Reading a nanobody's interface with a BON domain protein

Our target is a BON domain-containing protein from Micromonospora, and our binder is a nanobody of 119 residues, numbered sequentially along the chain.

Target sequence: MVLPWPFPDDDARPSEPSPTPPGNDDRRIAAEVTQRLNGNRLTRRQRIVVEVQNRVVILGGTVESPDVRLTAGELAWGVHGVADVCNTLRLTNRQRPRR

Starting nanobody: QVQLVESGGGLVQPGGSLRLSCAASGSISSFRLVGWYRQAPGEQRESVASMLGSGIKLYADSVKGRFTISRDNAKNTVALQMNSLKPEDTAVYYCHARRRVGGRNEEYWGQGTQVTVSS

Folding the sequences together gives this model.
């Protein structure tokens, strides 16, 4: 559901009788998170693995900087319907000195 | 508690431009993500553009290079500049904001503004 107004667009309107297996929202969320990560210049060049379970997004892999890690988490969290983000991204040993 | 109100929609010819604005009645700086979704008749709603509290922007592939999201914290507004509009951009556009308060996610939506791209 898009929240305060009912613009039940994607999945919102499979009405009441919709049997909602756990993977249904999860698949949409995973696709949208992946699209956001690929569309953002900070995150698209990173090897980020996206898994979603029970509307919790799990981010894995390594990234170049704390800013990329934070950005990836926020992009994932911003997807409609996400309950939480488990950001397990690791930094690549600071191989680039901050300048 | 926060209301979002869109404006700036209308009818425009292909190739034209429009600027949408979303005014918030509360502090928009408290939101970790603001952005725009759109829904065409008979279609599912889709994310168009978003901006993180840090200022990082993201766009759907279908609009990148043509749309630009921006934010004015002093005026409590979020804007979407839409250039090179195409008929497939015709939709109701909705302002969207999310924040996390006390471990809970809060989401707010505007009521929508119609954008029609037609010759």
């Amino acid at each position: 559901m898009v929240l305060p107004w009912p613009f039940p667009d994607d999945d919102a309107r499979p009405s009441e009788p919709s049997p909602t297996p756990p993977g249904n929202d999860d698949r949409r969320i995973a696709a949208e998170v992946t699209q956001r990560l690929n569309g953002n210049r900070l995150t698209r060049r990173q090897r980020i693995v996206v898994e979603v379970q029970n509307r919790v997004v799990i981010l894995g892999g390594t990234v170049e900087s704390p800013d990329v890690r934070l950005t990836a988490g926020e992009l994932a969290w911003g997807v409609h319907g996400v309950a939480d983000v488990c950001n397990t991204l690791r930094l690549t040993n600071r191989q680039r000195p901050r300048r | 508690q926060v209301q979002l109100v869109e404006s700036g929609g209308g009818l425009v010819q292909p190739g034209g431009s429009l600027r949408l604005s979303c005014a918030a009645s509360g502090s928009i700086s408290s939101f970790r993500l603001v952005g725009w979704y759109r829904q065409a008749p008979g279609e599912q709603r889709e994310s168009v553009a978003s901006m993180l509290g840090s200022g990082i922007k993201l766009y759907a592939d279908s609009v990148k290079g043509r749309f630009t999201i921006s934010r004015d914290n002093a005026k409590n507004t979020v804007a979407l500049q839409m250039n090179s509009l195409k008929p497939e951009d015709t939709a109701v556009y909705y302002c969207h904001a999310r924040r996390r308060v006390g471990g809970r996610n809060e989401e707010y939506w505007g009521q929508g503004t119609q954008v029609t791209v037609s010759s």

All structures and binding effects here are computed, not measured, and may be mistaken.

At the start, the binder's CDR2 lies along a target helix, with Ile56 against Thr71, Leu52 against Glu74 and Leu75, and Leu58 between Leu75 and Arg36 of another helix. From CDR1, Arg32 and Leu33 rest on the target's Trp77 and Gly78. From CDR3, Arg98, Asn105 and Glu107 hydrogen-bond to Trp77 and the loop after it. Framework residues Tyr37 and Ser47 both bond to the target's Arg36. We compare each variant with the parent, the best design so far.

What effect does I56L+G102N have on affinity? Result: predicted affinity increases, and both edits are carried forward. In CDR2, Ile56 sat against the target's Thr71, whereas Leu56 only grazes Thr71 and Asn40. CDR3 position 102 makes no lasting contact as glycine or asparagine. The pose shifts, but the contacts do not explain the gain or credit either edit.

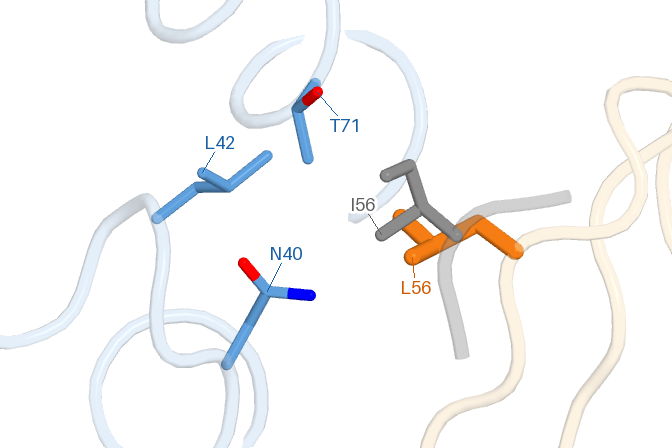
I56L near the target's Asn40, Leu42 and Thr71, with the old side chain gray, the new one orange and target residues blue. Here and below, any dashes link polar atoms that lie close in one sampled model; the discussion ignores those that don't recur across predictions.

Is R32H+E107Y an improvement or a regression? Result: a large predicted regression, with no reliable pose. The parent's Arg32 lies against the target's Trp77, while its Glu107 touches His80 and bonds to the Gly81 backbone. Histidine may lack arginine's reach, and tyrosine may crowd the loop, but we cannot separate the two.

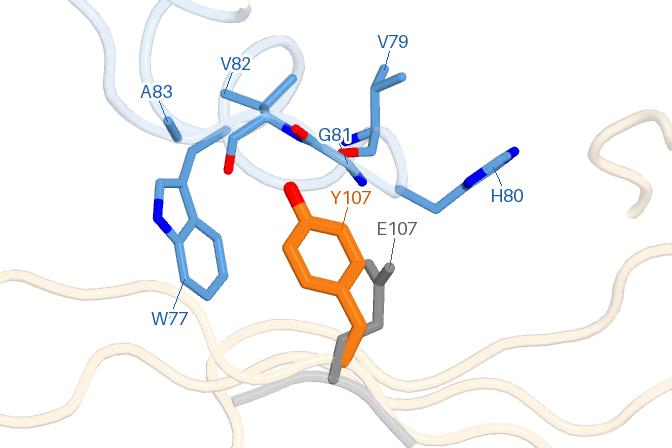
E107Y overlaid on the parent's pose, near the target's Trp77 and Val79 through Ala83.

Does S50R leave binding unchanged? Result: no, predicted binding falls sharply, and the variant cannot be placed with confidence. Ser50 in CDR2 only brushes the target's Arg36. Arginine would put a long, positive side chain beside another, so both crowding and repulsion are plausible.

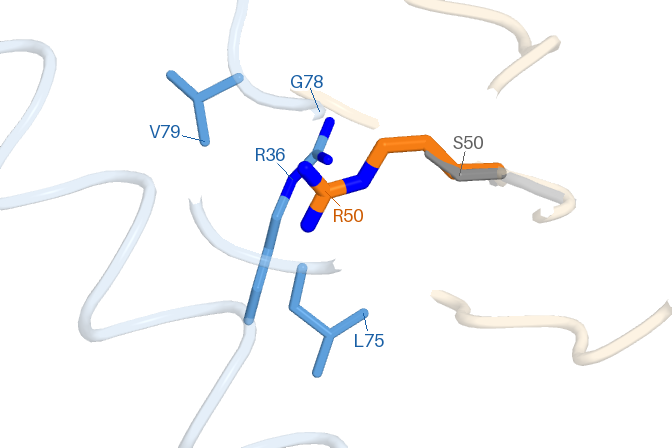
S50R overlaid on the parent's pose, near the target's Arg36, Leu75, Gly78 and Val79.

How does N105A+E107D affect affinity? Result: predicted affinity decreases greatly, and no dependable pose emerges. The binder's Asn105 rests on the target's Trp77 and hydrogen-bonds to it and to the backbone of Val82 and Ala83. Alanine has no side-chain amide for such bonds, and the shorter Asp107 may fall short of His80 and Gly81. Either could be responsible.

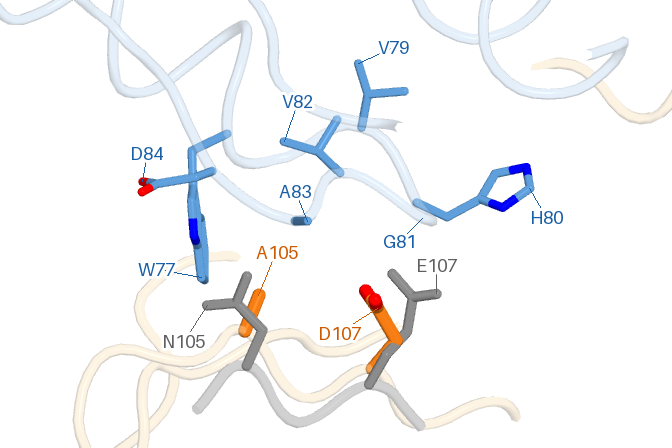
N105A+E107D overlaid on the parent's pose, near the target's Trp77 and Val79 through Asp84.

Is L52E a step forward or back? Result: a long step back in predicted binding, leaving the pose uncertain. The parent's Leu52 makes only light contact with the target's Glu74 and Leu75. Glutamate would bring a negative charge next to an acid and a hydrophobic side chain, which probably suits neither.

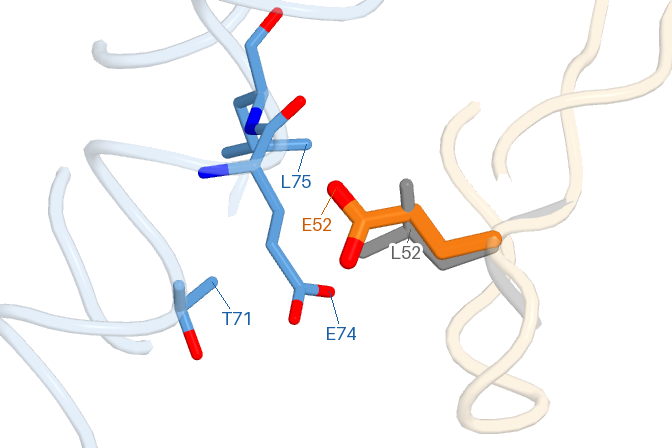
L52E overlaid on the parent's pose, near the target's Thr71, Glu74 and Leu75.

Does binding stay the same with L33S? Result: no, predicted binding goes down. Leu33 in CDR1 covers the target's Gly78, which Ser33 scarcely reaches. Glycine leaves room on a helix surface, and leucine seems to fill it better. The binder's Asn105 also loses its bond to Trp77, and new contacts with the target's Glu32, Glu74 and Leu75 evidently do not compensate.

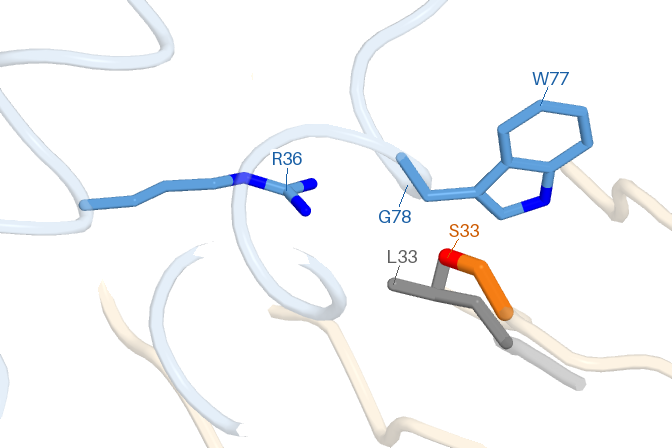
L33S near the target's Arg36, Trp77 and Gly78.

What does R98K+E107D do to affinity? Result: predicted affinity decreases steeply, without a trustworthy pose. The binder's Arg98 lies on the target's Trp77 and Gly78 and bonds to the backbone of Trp77 and Val82, while Glu107 holds His80 and Gly81. Both edits preserve charge but alter reach. This is the second loss involving Asp107, though again it has a companion edit.

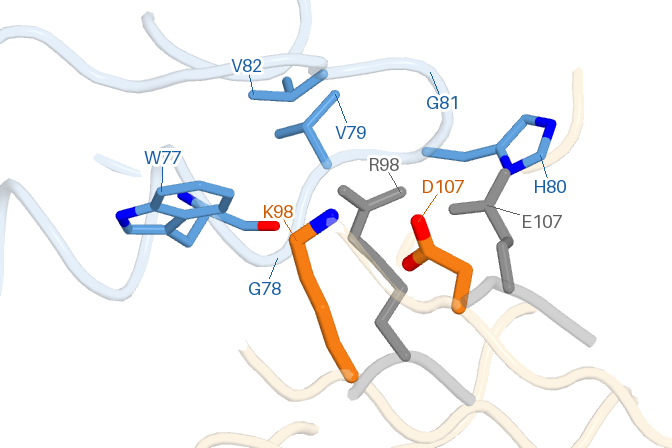
R98K+E107D near the target's Trp77 through Val82.

Is N105A alone an improvement or a regression? Result: a severe predicted regression, again with no credible pose. Removing the binder's Asn105 amide is enough by itself, which suggests that its bonds to the target's Trp77, Val82 and Ala83 anchor CDR3. It also means the earlier pairing with N105A says little about Asp107.

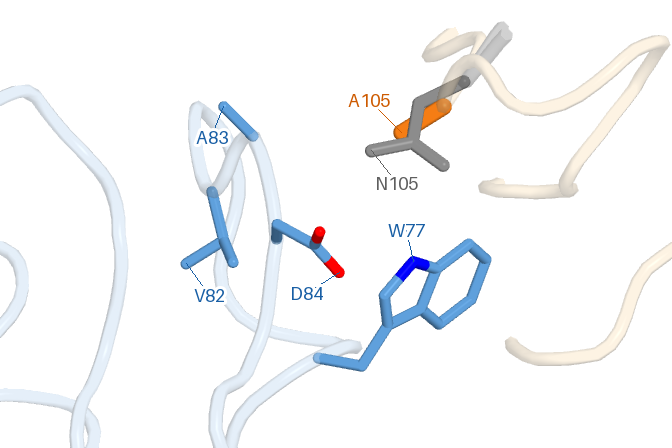
N105A overlaid on the parent's pose, near the target's Trp77, Val82, Ala83 and Asp84.

Does S50E leave binding unchanged? Result: no, predicted binding drops heavily, and the pose is unresolved. We might expect glutamate to turn the binder's faint Ser50 contact with the target's Arg36 into a salt bridge. Yet both charges have now lost here, so limited room is a likelier explanation than the sign of the charge.

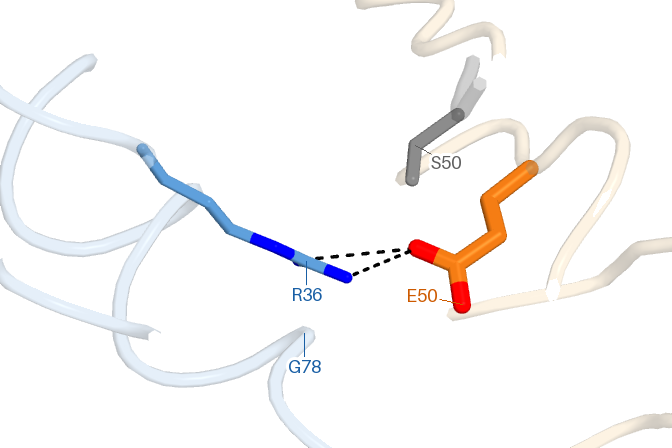
S50E near the target's Arg36 and Gly78.

What effect does L58D have on affinity? Result: predicted affinity increases greatly, and this variant becomes the parent. Leu58 in CDR2 touched the target's Arg36 and Leu75, and Asp58 keeps only Arg36. A carboxylate beside that positive charge is the likely benefit, although this model shows no salt bridge between them.

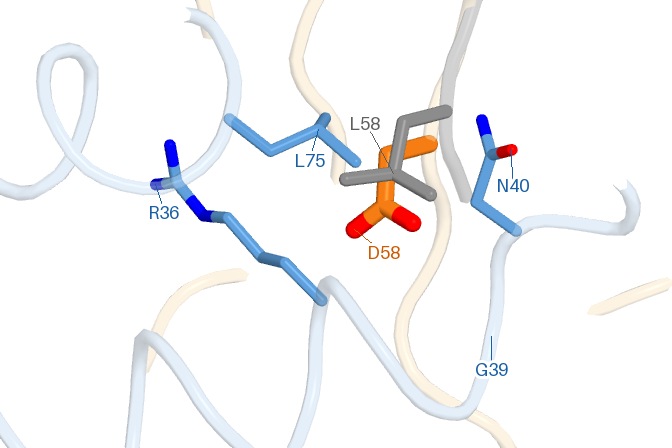
L58D near the target's Arg36, Gly39, Asn40 and Leu75.

Is L52S+N105L better or worse than this parent? Result: far worse in predicted binding. The binder's Leu52 sat against the target's Glu74, which Ser52 hardly meets. Leu105 still rests on Trp77 but loses all of asparagine's hydrogen bonds. Salt bridges appear from the binder's Asp58 and Arg100 to the target's Arg36 and Asp84, yet do not rescue it. Both edits give something up, so the blame is unassigned.

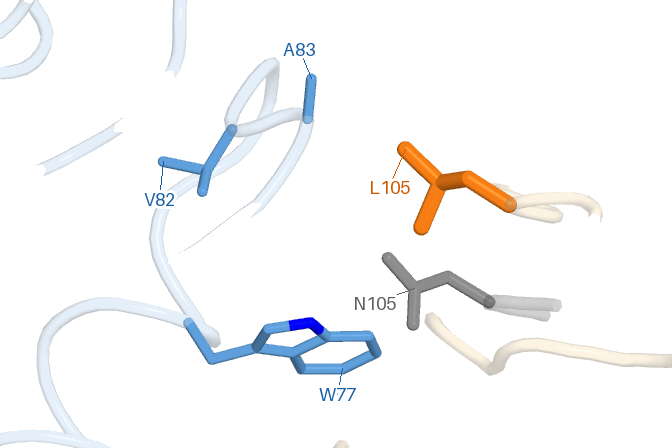
N105L near the target's Trp77, Val82 and Ala83.

Does binding stay the same with L52F+R98K? Result: no, predicted binding goes up, and both edits join the parent. Where Leu52 met only the target's Glu74, the broader Phe52 also covers Leu75 and Gly78. Lys98 gives up arginine's contact with Gly78 but keeps the backbone bonds to Trp77 and Val82 and adds one to Val79, as suits an amine among carbonyls. The binder's Ser50 and Ser54 gain bonds to Arg36 and Glu74, while its Tyr37 loses one to Glu32. Neither edit earns sole credit, but lysine is tolerated here, which casts more suspicion on Asp107 in the earlier pair.

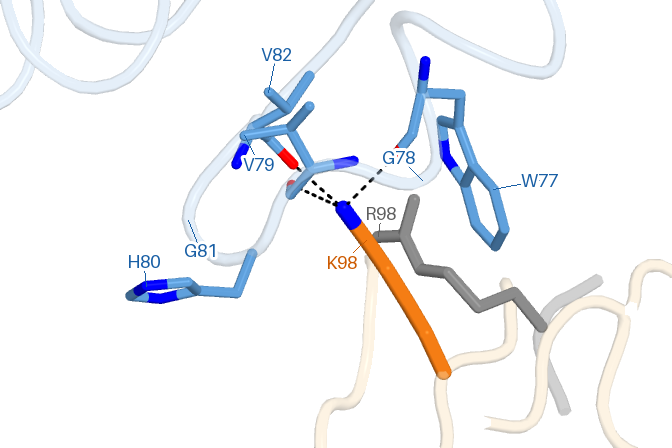
R98K near the target's Trp77 through Val82.

How does F52E affect affinity? Result: predicted affinity decreases sharply, with no convincing pose. The binder loses the ring that spans the target's Glu74, Leu75 and Gly78. Glutamate has now lost at this position in two different parents, consistent with a patch that prefers a nonpolar cover.

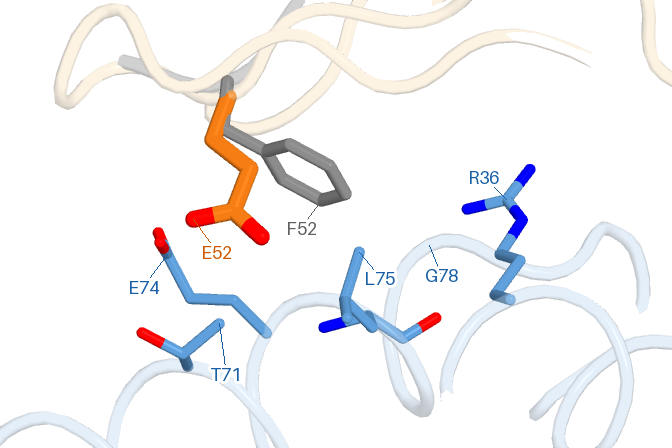
F52E overlaid on the parent's pose, near the target's Arg36, Thr71, Glu74, Leu75 and Gly78.

Is S50D+F52K an improvement or a regression? Result: a large predicted regression, and the pose is undetermined. On paper, the binder's Asp50 could pair with the target's Arg36, and Lys52 with Glu74. But they replace a serine already bonded to Arg36 and a ring lying snugly on the helix. Matching charges apparently cannot make up for that, whichever edit costs more.

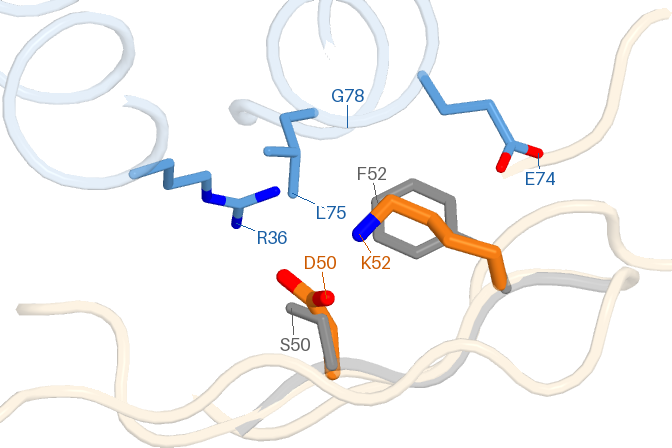
S50D+F52K overlaid on the parent's pose, near the target's Arg36, Glu74, Leu75 and Gly78.

Does S50H+N105D leave binding unchanged? Result: no, predicted binding goes down a long way. The binder's His50 retains serine's bond to the target's Arg36. Asp105 keeps the Trp77 contacts but loses the backbone bonds to Val82 and Ala83, perhaps because a carboxylate cannot donate hydrogen bonds. The binder's Lys98 also lets go of Val79. These losses point toward position 105, though the bulkier His50 may contribute.

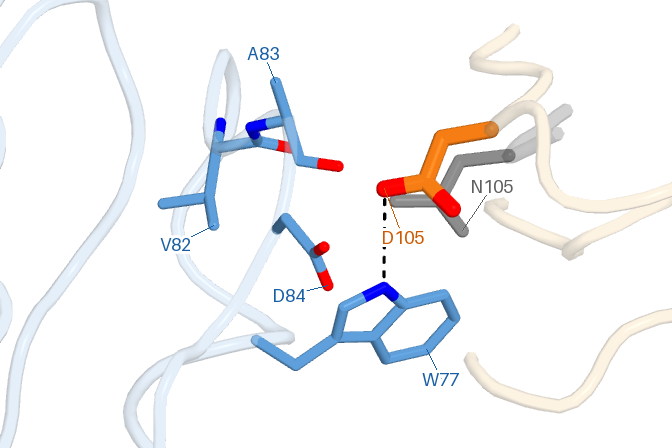
N105D near the target's Trp77, Val82, Ala83 and Asp84.

What does L56H do to affinity? Result: predicted affinity decreases greatly. In this parent, Leu56 lies against the target's Thr71 and Leu75, and His56 trades both for a hydrogen bond to Asn40. The binder's Phe52 loses Gly78, and its Asp58 loses the salt bridge this parent makes with Arg36. One new polar contact seems a poor exchange for a well-seated CDR2.

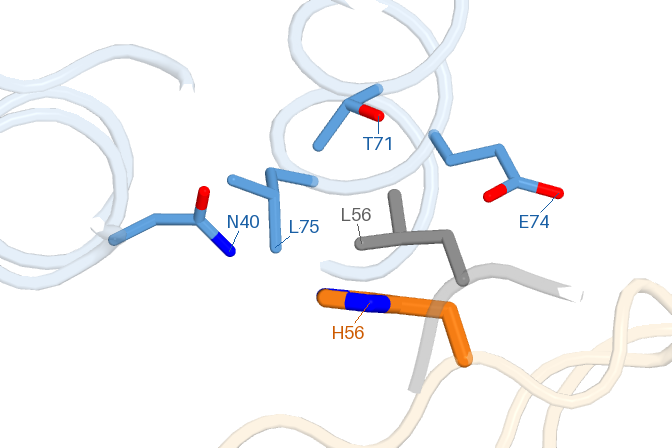
L56H near the target's Asn40, Thr71, Glu74 and Leu75.

The best design overall carries L52F+I56L+L58D+R98K+G102N. Its predicted binding is far better than at the start, and its interface is modelled with confidence.

Final nanobody: QVQLVESGGGLVQPGGSLRLSCAASGSISSFRLVGWYRQAPGEQRESVASMFGSGLKDYADSVKGRFTISRDNAKNTVALQMNSLKPEDTAVYYCHAKRRVNGRNEEYWGQGTQVTVSS

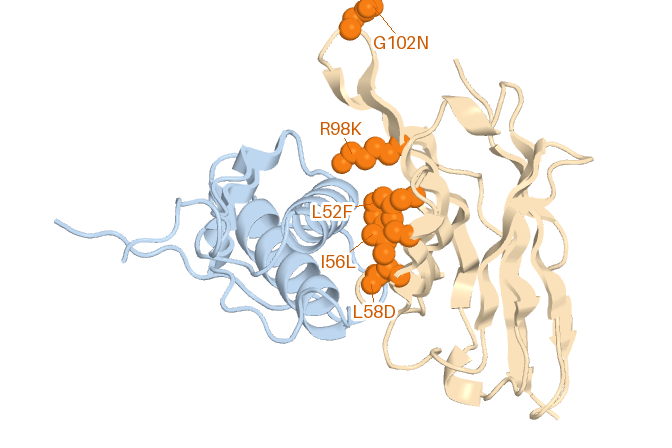
The final complex, with the target pale blue, the binder pale orange and side chains that differ from the start as orange spheres.

So what does this target want? Along its helix from Thr71 to Gly78, the predictions favor hydrophobic binder side chains: leucine at 33 and 56, and phenylalanine at 52. Beside the target's Arg36, they favor aspartate at 58, the clearest single gain, and a small serine at 50.

At the target's Trp77 and the following loop, they favor side chains that can hydrogen-bond to backbone, namely asparagine at 105 and lysine or arginine at 98. The binder's Arg32 and Glu107 are worth keeping, though neither was changed alone, and Asn102 has no evident role.

The predictions disfavor bulk or charge at 50, charge at 52, serine at 33, histidine at 56 and loss of the amide at 105. Above all, they warn against adding a charge just because an opposite one lies nearby, since the side chain must also fit the space.